Designing a minibinder for an acidic site on an SMI1-KNR4 protein

An acidic protein surface poses a chemical problem: its carboxylates are well hydrated, and a binder must compensate for the water it displaces. The site considered here, on an SMI1-KNR4 cell-wall protein from Gammaproteobacteria, mixes such groups with aromatic side chains and glycine-containing loops. All structures and outcomes below come from computational prediction rather than measurement, and real binding may differ.

The target sequence is: MSLLYTYKNPPASAEDITTAMQQCAIKPDAWITGFWAQCDGAMIEDLVQIYSTDAIAERQETYEIAAYFPDHLLIGDDSGGRFVLLERSGKQRFYLQDSGDPFIDDAAFFSSIDALIKAVVDEL

The starting minibinder, 85 residues long, is: LYKVRIKFVRKKKDEPVDPEKVKRVYDYVEELRKKGINIEVEQGDNEIILYSDQEIDRRIREKLGRKMNVAGYPKSKSPNVIIIQ

Predicted complex (target, then binder):
């Protein structure tokens, strides 16, 4: 079953991607840079949003991600109090993290964003 | 004495907080005061800090979560932080 985009922004410019990378210390090969090249943020299944290049730095700051999850990048949320985190290591590991839980279970990751989003949808 | 930090998501770093979201927080603080809860308000940059004589974090989540997306840290390691998207 395909995931339905509630809204899907146009691709980000290379300048916007570079700016977001500099603001958030994102590696050029990180999954999110490829996502932004296709789509500058989206809402998927009316549940999971992936942040745009111009929002992502604000989200790191407001949610204090560096203080609690310094090895992860906040790339979105499930609209129900859980973070979508991307591991900064270069491995494609996504985490659906309760925003009230400061401890990541290293074994509880998704290897694709689609698998993470499907898990959110299947809980309904 | 209980402390709750309410932080607001902005569209991006250099934009102001949505005044309607701020107003909804202040309106609810007034509702709680009418119920006899002593609340002191500290207005900061893009956040509001509430000091109260009763624990109010659950009440805030329940009331404001219906009208605004709410996330935050309800526990243990740090002060209660409620984030209004």
């Amino acid at each position: 079953m395909s995931l339905l985009y509630t809204y899907k922004n146009p691709p980000a410019s290379a300048e916007d991607i570079t700016t977001a990378m500099q603001q958030c210390a994102i590696k050029p090969d990180a999954w999110i840079t490829g996502f932004w090249a296709q789509c500058d943020g989206a809402m998927i299944e009316d549940l999971v949003q992936i942040y745009s290049t111009d929002a992502i730095a604000e989200r790191q700051e407001t949610y204090e991600i560096a203080a609690y999850f310094p090895d992860h990048l906040l790339i979105g949320d499930d609209s129900g109090g859980r973070f979508v985190l991307l591991e900064r290591s270069g491995k494609q590991r996504f985490y659906l993290q309760d925003s009230g839980d400061p401890f990541i279970d290293d074994a509880a990751f998704f290897s694709s964003i689609d698998a993470l989003i499907k898990a959110v949808v299947d809980e309904l | 004495l209980y402390k709750v930090r309410i932080k607001f998501v902005r569209k991006k770093k250099d934009e102001p907080v949505d005044p309607e979201k701020v107003k909804r927080v202040y309106d609810y603080v007034e509702e709680l005061r009418k119920k006899g809860i002593n609340i002191e308000v500290e207005q900061g940059d893009n956040e509001i800090i509430l000091y109260s004589d009763q624990e109010i974090d659950r009440r805030i989540r329940e009331k404001l979560g219906r009208k605004m997306n709410v996330a935050g840290y309800p526990k243990s390691k740090s002060p209660n932080v409620i984030i209004i998207q």

Initially, binder Lys7 forms a salt bridge with target Glu64, and binder Arg10 pairs with target Glu58 and Glu61. Binder Val9, Ile83 and Gln85 gather around target Tyr63, while the backbone of binder Gly72 hydrogen-bonds to target Ser99 and Gly100. Each variant is made from, and compared with, the best design so far, called the baseline. All mutations are in the binder.

The first variant combines Phe8→Leu, Ala71→Gln and Gly72→Ser, and the modelled interface deteriorates sharply. No reliable binding mode is found. The strand residues Phe8 and Ala71 only graze the target in the baseline, whereas Gly72 supplies backbone hydrogen bonds. Serine may disfavor a loop conformation open to glycine, but the three effects cannot be separated.

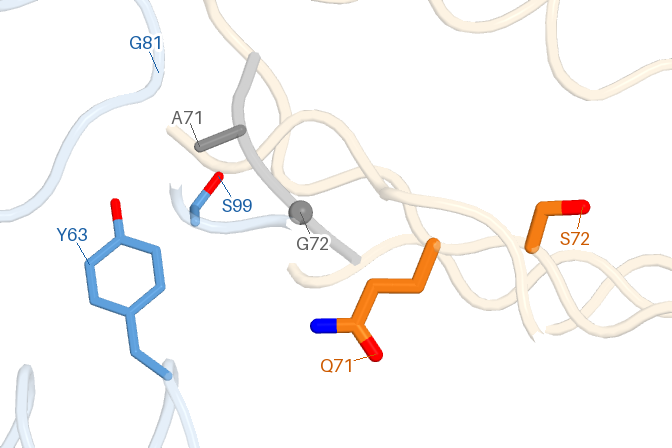
Ala71→Gln and Gly72→Ser are overlaid on the baseline pose near target Tyr63, Gly81 and Ser99, with old side chains gray, new ones orange and target residues blue. Throughout, dashed lines are the polar contacts of just the one model drawn; the text goes by what most predictions agree on, which may be fewer bonds.

For Ile83→Leu, the predicted effect is strongly negative. Isoleucine in the binder's fifth strand rests against target Thr62 and Tyr63; with leucine, the binder cannot be placed confidently. The two are isomers, so shape probably matters: isoleucine branches at the beta carbon, a feature that suits strands.

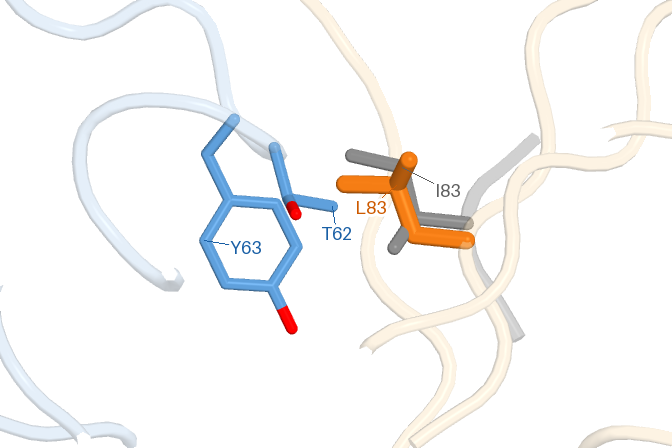
Ile83→Leu is shown beside target Thr62 and Tyr63.

With Arg10→His, the modelled interface deteriorates greatly. This loop arginine lies along target Glu58 and forms salt bridges to it and to Glu61. Histidine is shorter and mostly uncharged at neutral pH, which plausibly explains why the variant finds no convincing position.

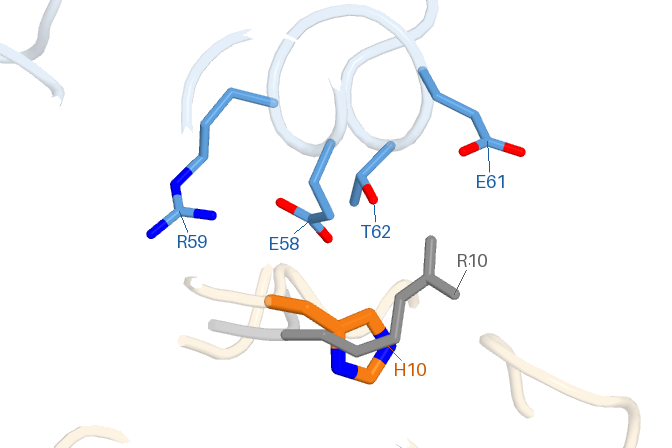
Arg10→His is overlaid on the baseline pose near target Glu58, Arg59 and Glu61.

Together, Lys12→Gly, Lys13→Ala and Ile83→Tyr have a large negative predicted effect. The two loop lysines contact target Asp54 and Glu58, respectively, in the baseline, while the variant's contacts are uncertain. Either removing positive charge near these acids or crowding target Thr62 and Tyr63 with a ring could be responsible.

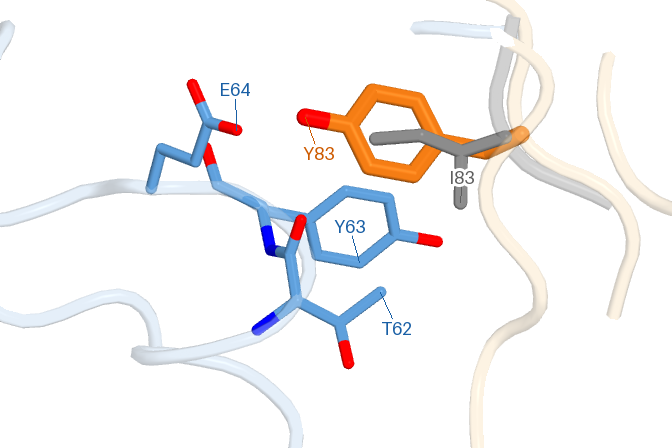
Ile83→Tyr is overlaid on the baseline pose near target Thr62, Tyr63 and Glu64.

The next variant carries Ile60→Thr, Pro74→Lys and Ile83→Val, and its modelled interface deteriorates severely. Binder Ile60, in the second helix, has no persistent target contact; Pro74 rests on target Gly100, and Ile83 on target Thr62 and Tyr63. No dependable pose remains. A polar residue at position 60 might disturb the binder's fold, although no mutation is isolated here.

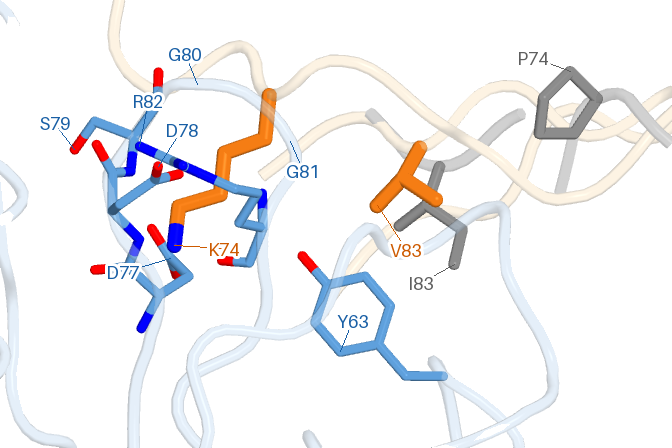
Pro74→Lys and Ile83→Val are overlaid on the baseline pose near target Tyr63 and Asp77 through Arg82.

When Lys7→Arg, Phe8→Tyr and Val70→Ile are combined, the predicted effect is strongly negative. Besides its salt bridge, binder Lys7 hydrogen-bonds to the backbone of target Thr62; the other two strand residues make only glancing contact. All three mutations are conservative, yet the binder loses its defined placement. Chemical similarity does not guarantee that residues are interchangeable.

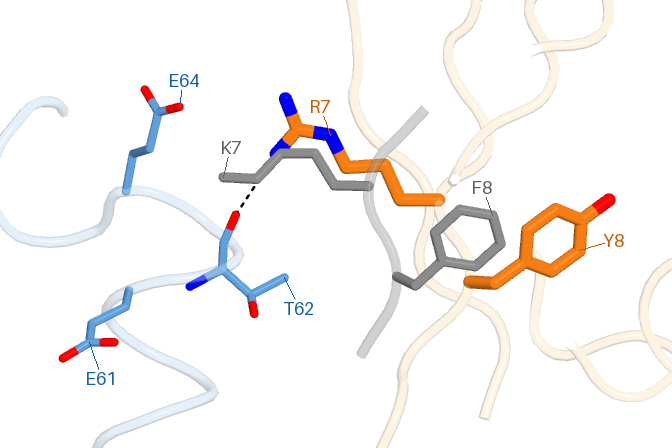
Lys7→Arg and Phe8→Tyr are shown with target Glu61, Thr62 and Glu64.

With Lys12→Arg, Asn69→Tyr and Ile83→Val, the modelled interface improves. Where lysine simply lies against target Asp54, arginine adds a salt bridge, perhaps through the reach of its broad guanidinium group. Binder Val83 preserves both beta branching and the packing against target Thr62 and Tyr63. In the fourth strand, Asn69 brushes target Ser79, while its tyrosine replacement has no consistent partner. The gain belongs to the set, and all three mutations enter the baseline.

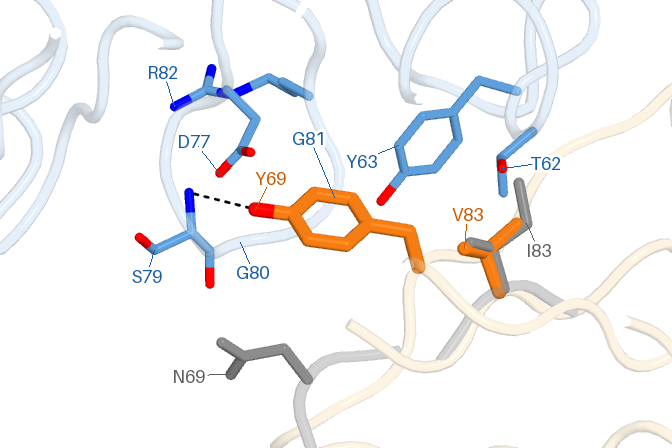
Asn69→Tyr and Ile83→Val are shown near target Thr62, Tyr63, Asp77 and Ser79, with the old binder overlaid on the new pose.

Pro74→Lys alone leaves the modelled interface about as good as before. In this baseline the proline only skims target Pro102, and lysine similarly skims target Asp98 and Gly100. Binder Val70 gains packing against target Glu64, and binder Ala71 against target Tyr68 and Phe69, without net benefit. Proline is retained.

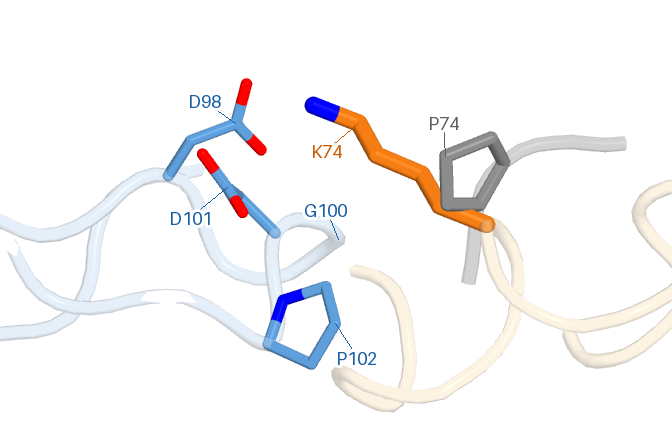
Pro74→Lys is shown near target Asp98, Gly100, Asp101 and Pro102.

The reversion Arg12→Lys has a strongly negative predicted effect. Without the arginine that pairs with target Asp54, the complex is no longer well defined. This isolates Arg12 as important in the current baseline. Since both residues are positive, the geometry of the charged group probably makes the difference.

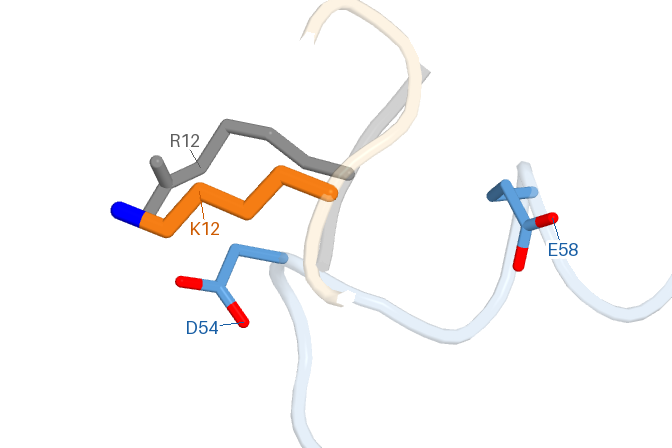
Arg12→Lys is shown beside target Asp54 and Glu58.

Under Phe8→Lys, the modelled interface deteriorates sharply. Phenylalanine, in the first strand, hardly meets target Glu58 and Thr62, so direct contacts do not explain why the binder's placement becomes uncertain. The ring may instead support the binder's own structure between Lys7 and Arg10.

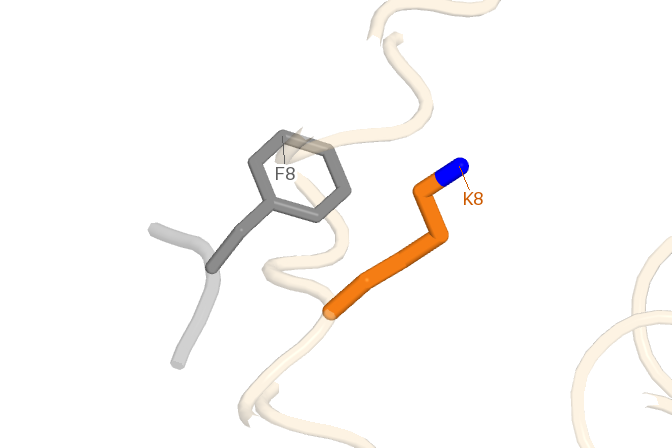
Phe8→Lys is shown with no target residue close enough to draw.

For Lys11→Pro, the predicted effect is positive. Both residues make only marginal contact with target Asp54, Ala55 and Arg59, so the contacts offer no explanation. Proline restricts backbone rotation and may hold the loop in a shape that presents binder Arg10 and Arg12 to their partners. Pro11 joins the baseline.

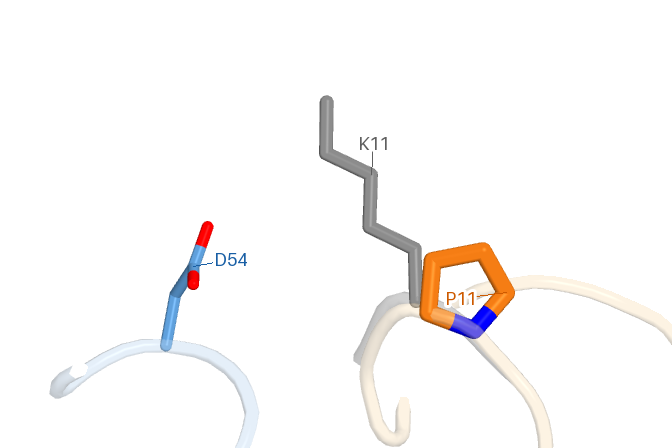
Lys11→Pro is shown near target Asp54.

Val70→Ala makes the modelled interface deteriorate greatly. Valine only lightly touches target Tyr68, Ser99 and Gly100, yet alanine leaves no reliable pose. Its smaller size and weaker preference for strands may unsettle the binder's fourth strand.

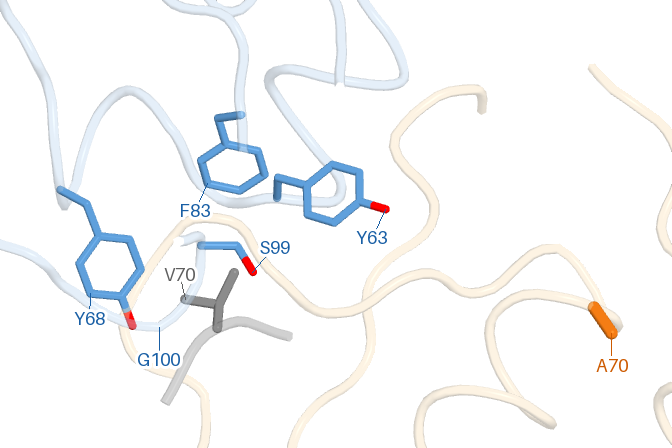
Val70→Ala is overlaid on the baseline pose near target Tyr68, Ser99 and Gly100.

Arg10→His is now tried in the current baseline, and the predicted effect is again strongly negative. Arginine still bridges target Glu58 and Glu61, and histidine again yields no convincing complex. The mutations acquired nearby apparently cannot replace this interaction.

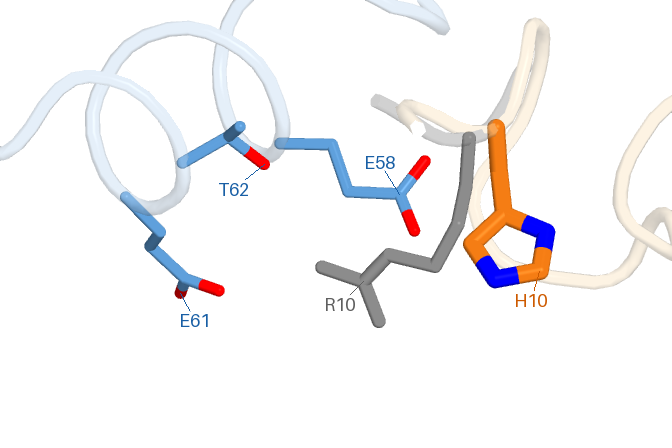
Arg10→His is shown with target Glu58, Glu61 and Thr62.

The predicted effect of Met68→Val is roughly neutral. Methionine in the fourth strand grazes target Gly81 and Ser99; valine grazes only the glycine. The binder shifts, letting its Tyr69 hydrogen-bond to target Asp77 and the backbone of target Ser79. These bonds bring no overall gain here, and methionine stays.

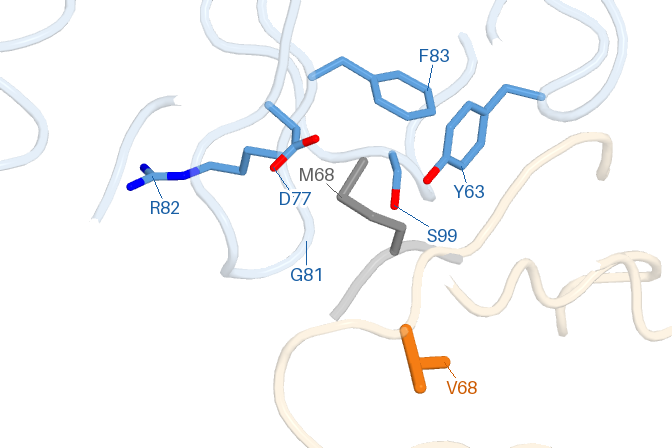
Met68→Val is shown near target Asp77, Gly81, Phe83 and Ser99.

With Ala71→Leu, the modelled interface improves. Alanine scarcely reaches target Ser99 and Gly100, whereas leucine extends from the fourth strand to pack against target Tyr63, Glu64 and Phe83. The pose shifts: binder Tyr69 gains hydrogen bonds to target Asp77 and Ser79, and binder Lys7 loses one to the backbone of target Glu61. Because the same tyrosine bonds accompany the neutral Met68→Val, hydrophobic contact between leucine and the aromatic rings is the likelier source of the gain. Leu71 is carried forward.

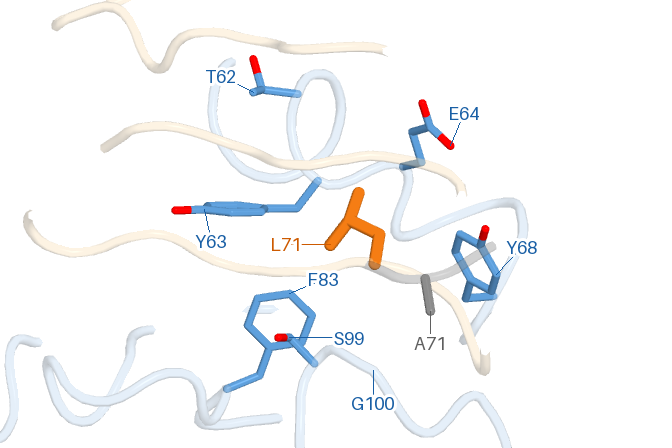
Ala71→Leu is shown among target Tyr63, Glu64, Phe83 and Ser99.

Lys67→Leu has a large negative predicted effect. This loop lysine only brushes target Met43 and Ser79, and leucine makes no lasting contact. Further along, binder Tyr69 loses its packing against target Phe83 and Ser99, and binder Val70 loses its backbone hydrogen bond to target Gly100. The lysine may therefore help position the adjoining strand.

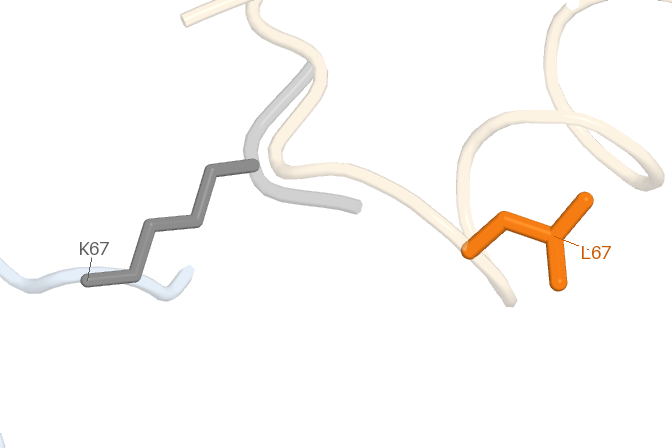
Lys67→Leu is shown with the old binder overlaid on the new pose and no target residue close enough to draw.

With Phe8→Ser, the modelled interface deteriorates severely. The ring's faint contacts with target Glu58 and Thr62 again cannot account for the loss of a defined pose. That both serine and lysine fare poorly here supports a structural role for the hydrophobic ring.

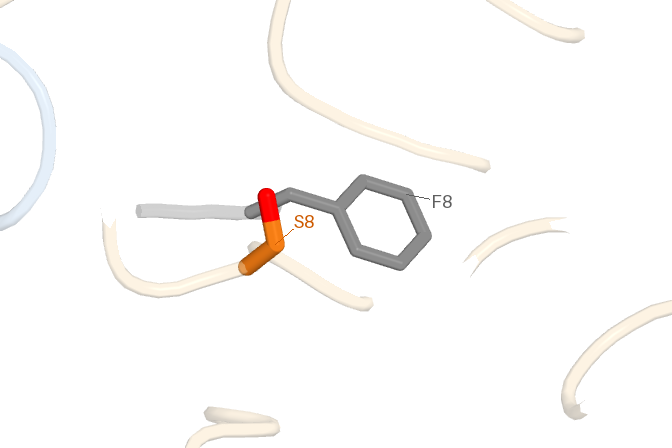
Phe8→Ser is overlaid on the baseline pose, with no target residue close enough to draw.

The best design overall carries Lys11→Pro, Lys12→Arg, Asn69→Tyr, Ala71→Leu and Ile83→Val. Its modelled interface is greatly improved over the start and is predicted with confidence.

Its sequence is: LYKVRIKFVRPRKDEPVDPEKVKRVYDYVEELRKKGINIEVEQGDNEIILYSDQEIDRRIREKLGRKMYVLGYPKSKSPNVIVIQ

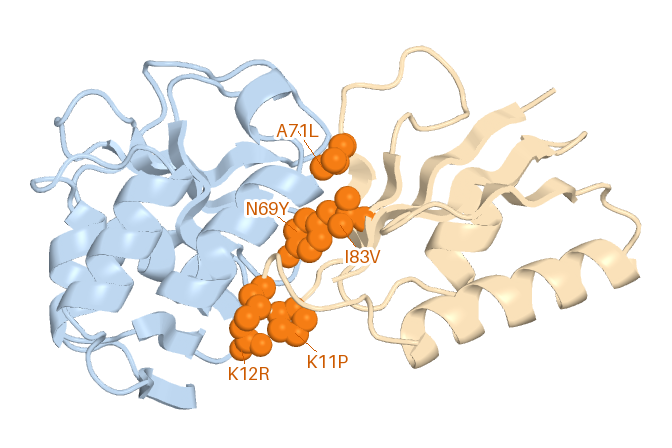
The final complex is shown with the target pale blue, the binder pale orange and side chains that differ from the start as orange spheres.

For the target's acidic helical surface, the predictions favor long, positive side chains. Binder Arg10 pairs with target Glu58 and Glu61, and binder Arg12 with target Asp54, with proline preferred to lysine between them. Binder Arg5 and Lys7 also form salt bridges with target Glu64, and binder Lys13 lies along the helix, although none of these three is tested alone.

Around target Tyr63 and Phe83, the predictions favor fitted hydrophobic packing bordered by hydrogen bonds. Binder Leu71 and Tyr69 contact both rings, while binder Val9 and a beta-branched residue at binder position 83 meet target Tyr63. Binder Tyr69 hydrogen-bonds to target Asp77 and Ser79, binder Gln85 to target Gln49, Tyr63 and Asp77, and the backbone of binder Val70 to target Ser99 and Gly100.

In the binder, the predictions argue against histidine at position 10, lysine at 12 and leucine at 83. They also disfavor lysine or serine at 8, leucine at 67 and alanine at 70. Phe8, Lys67 and Val70 have little target contact in the baselines where they are mutated, but are worth preserving because they probably hold the contacting residues in place.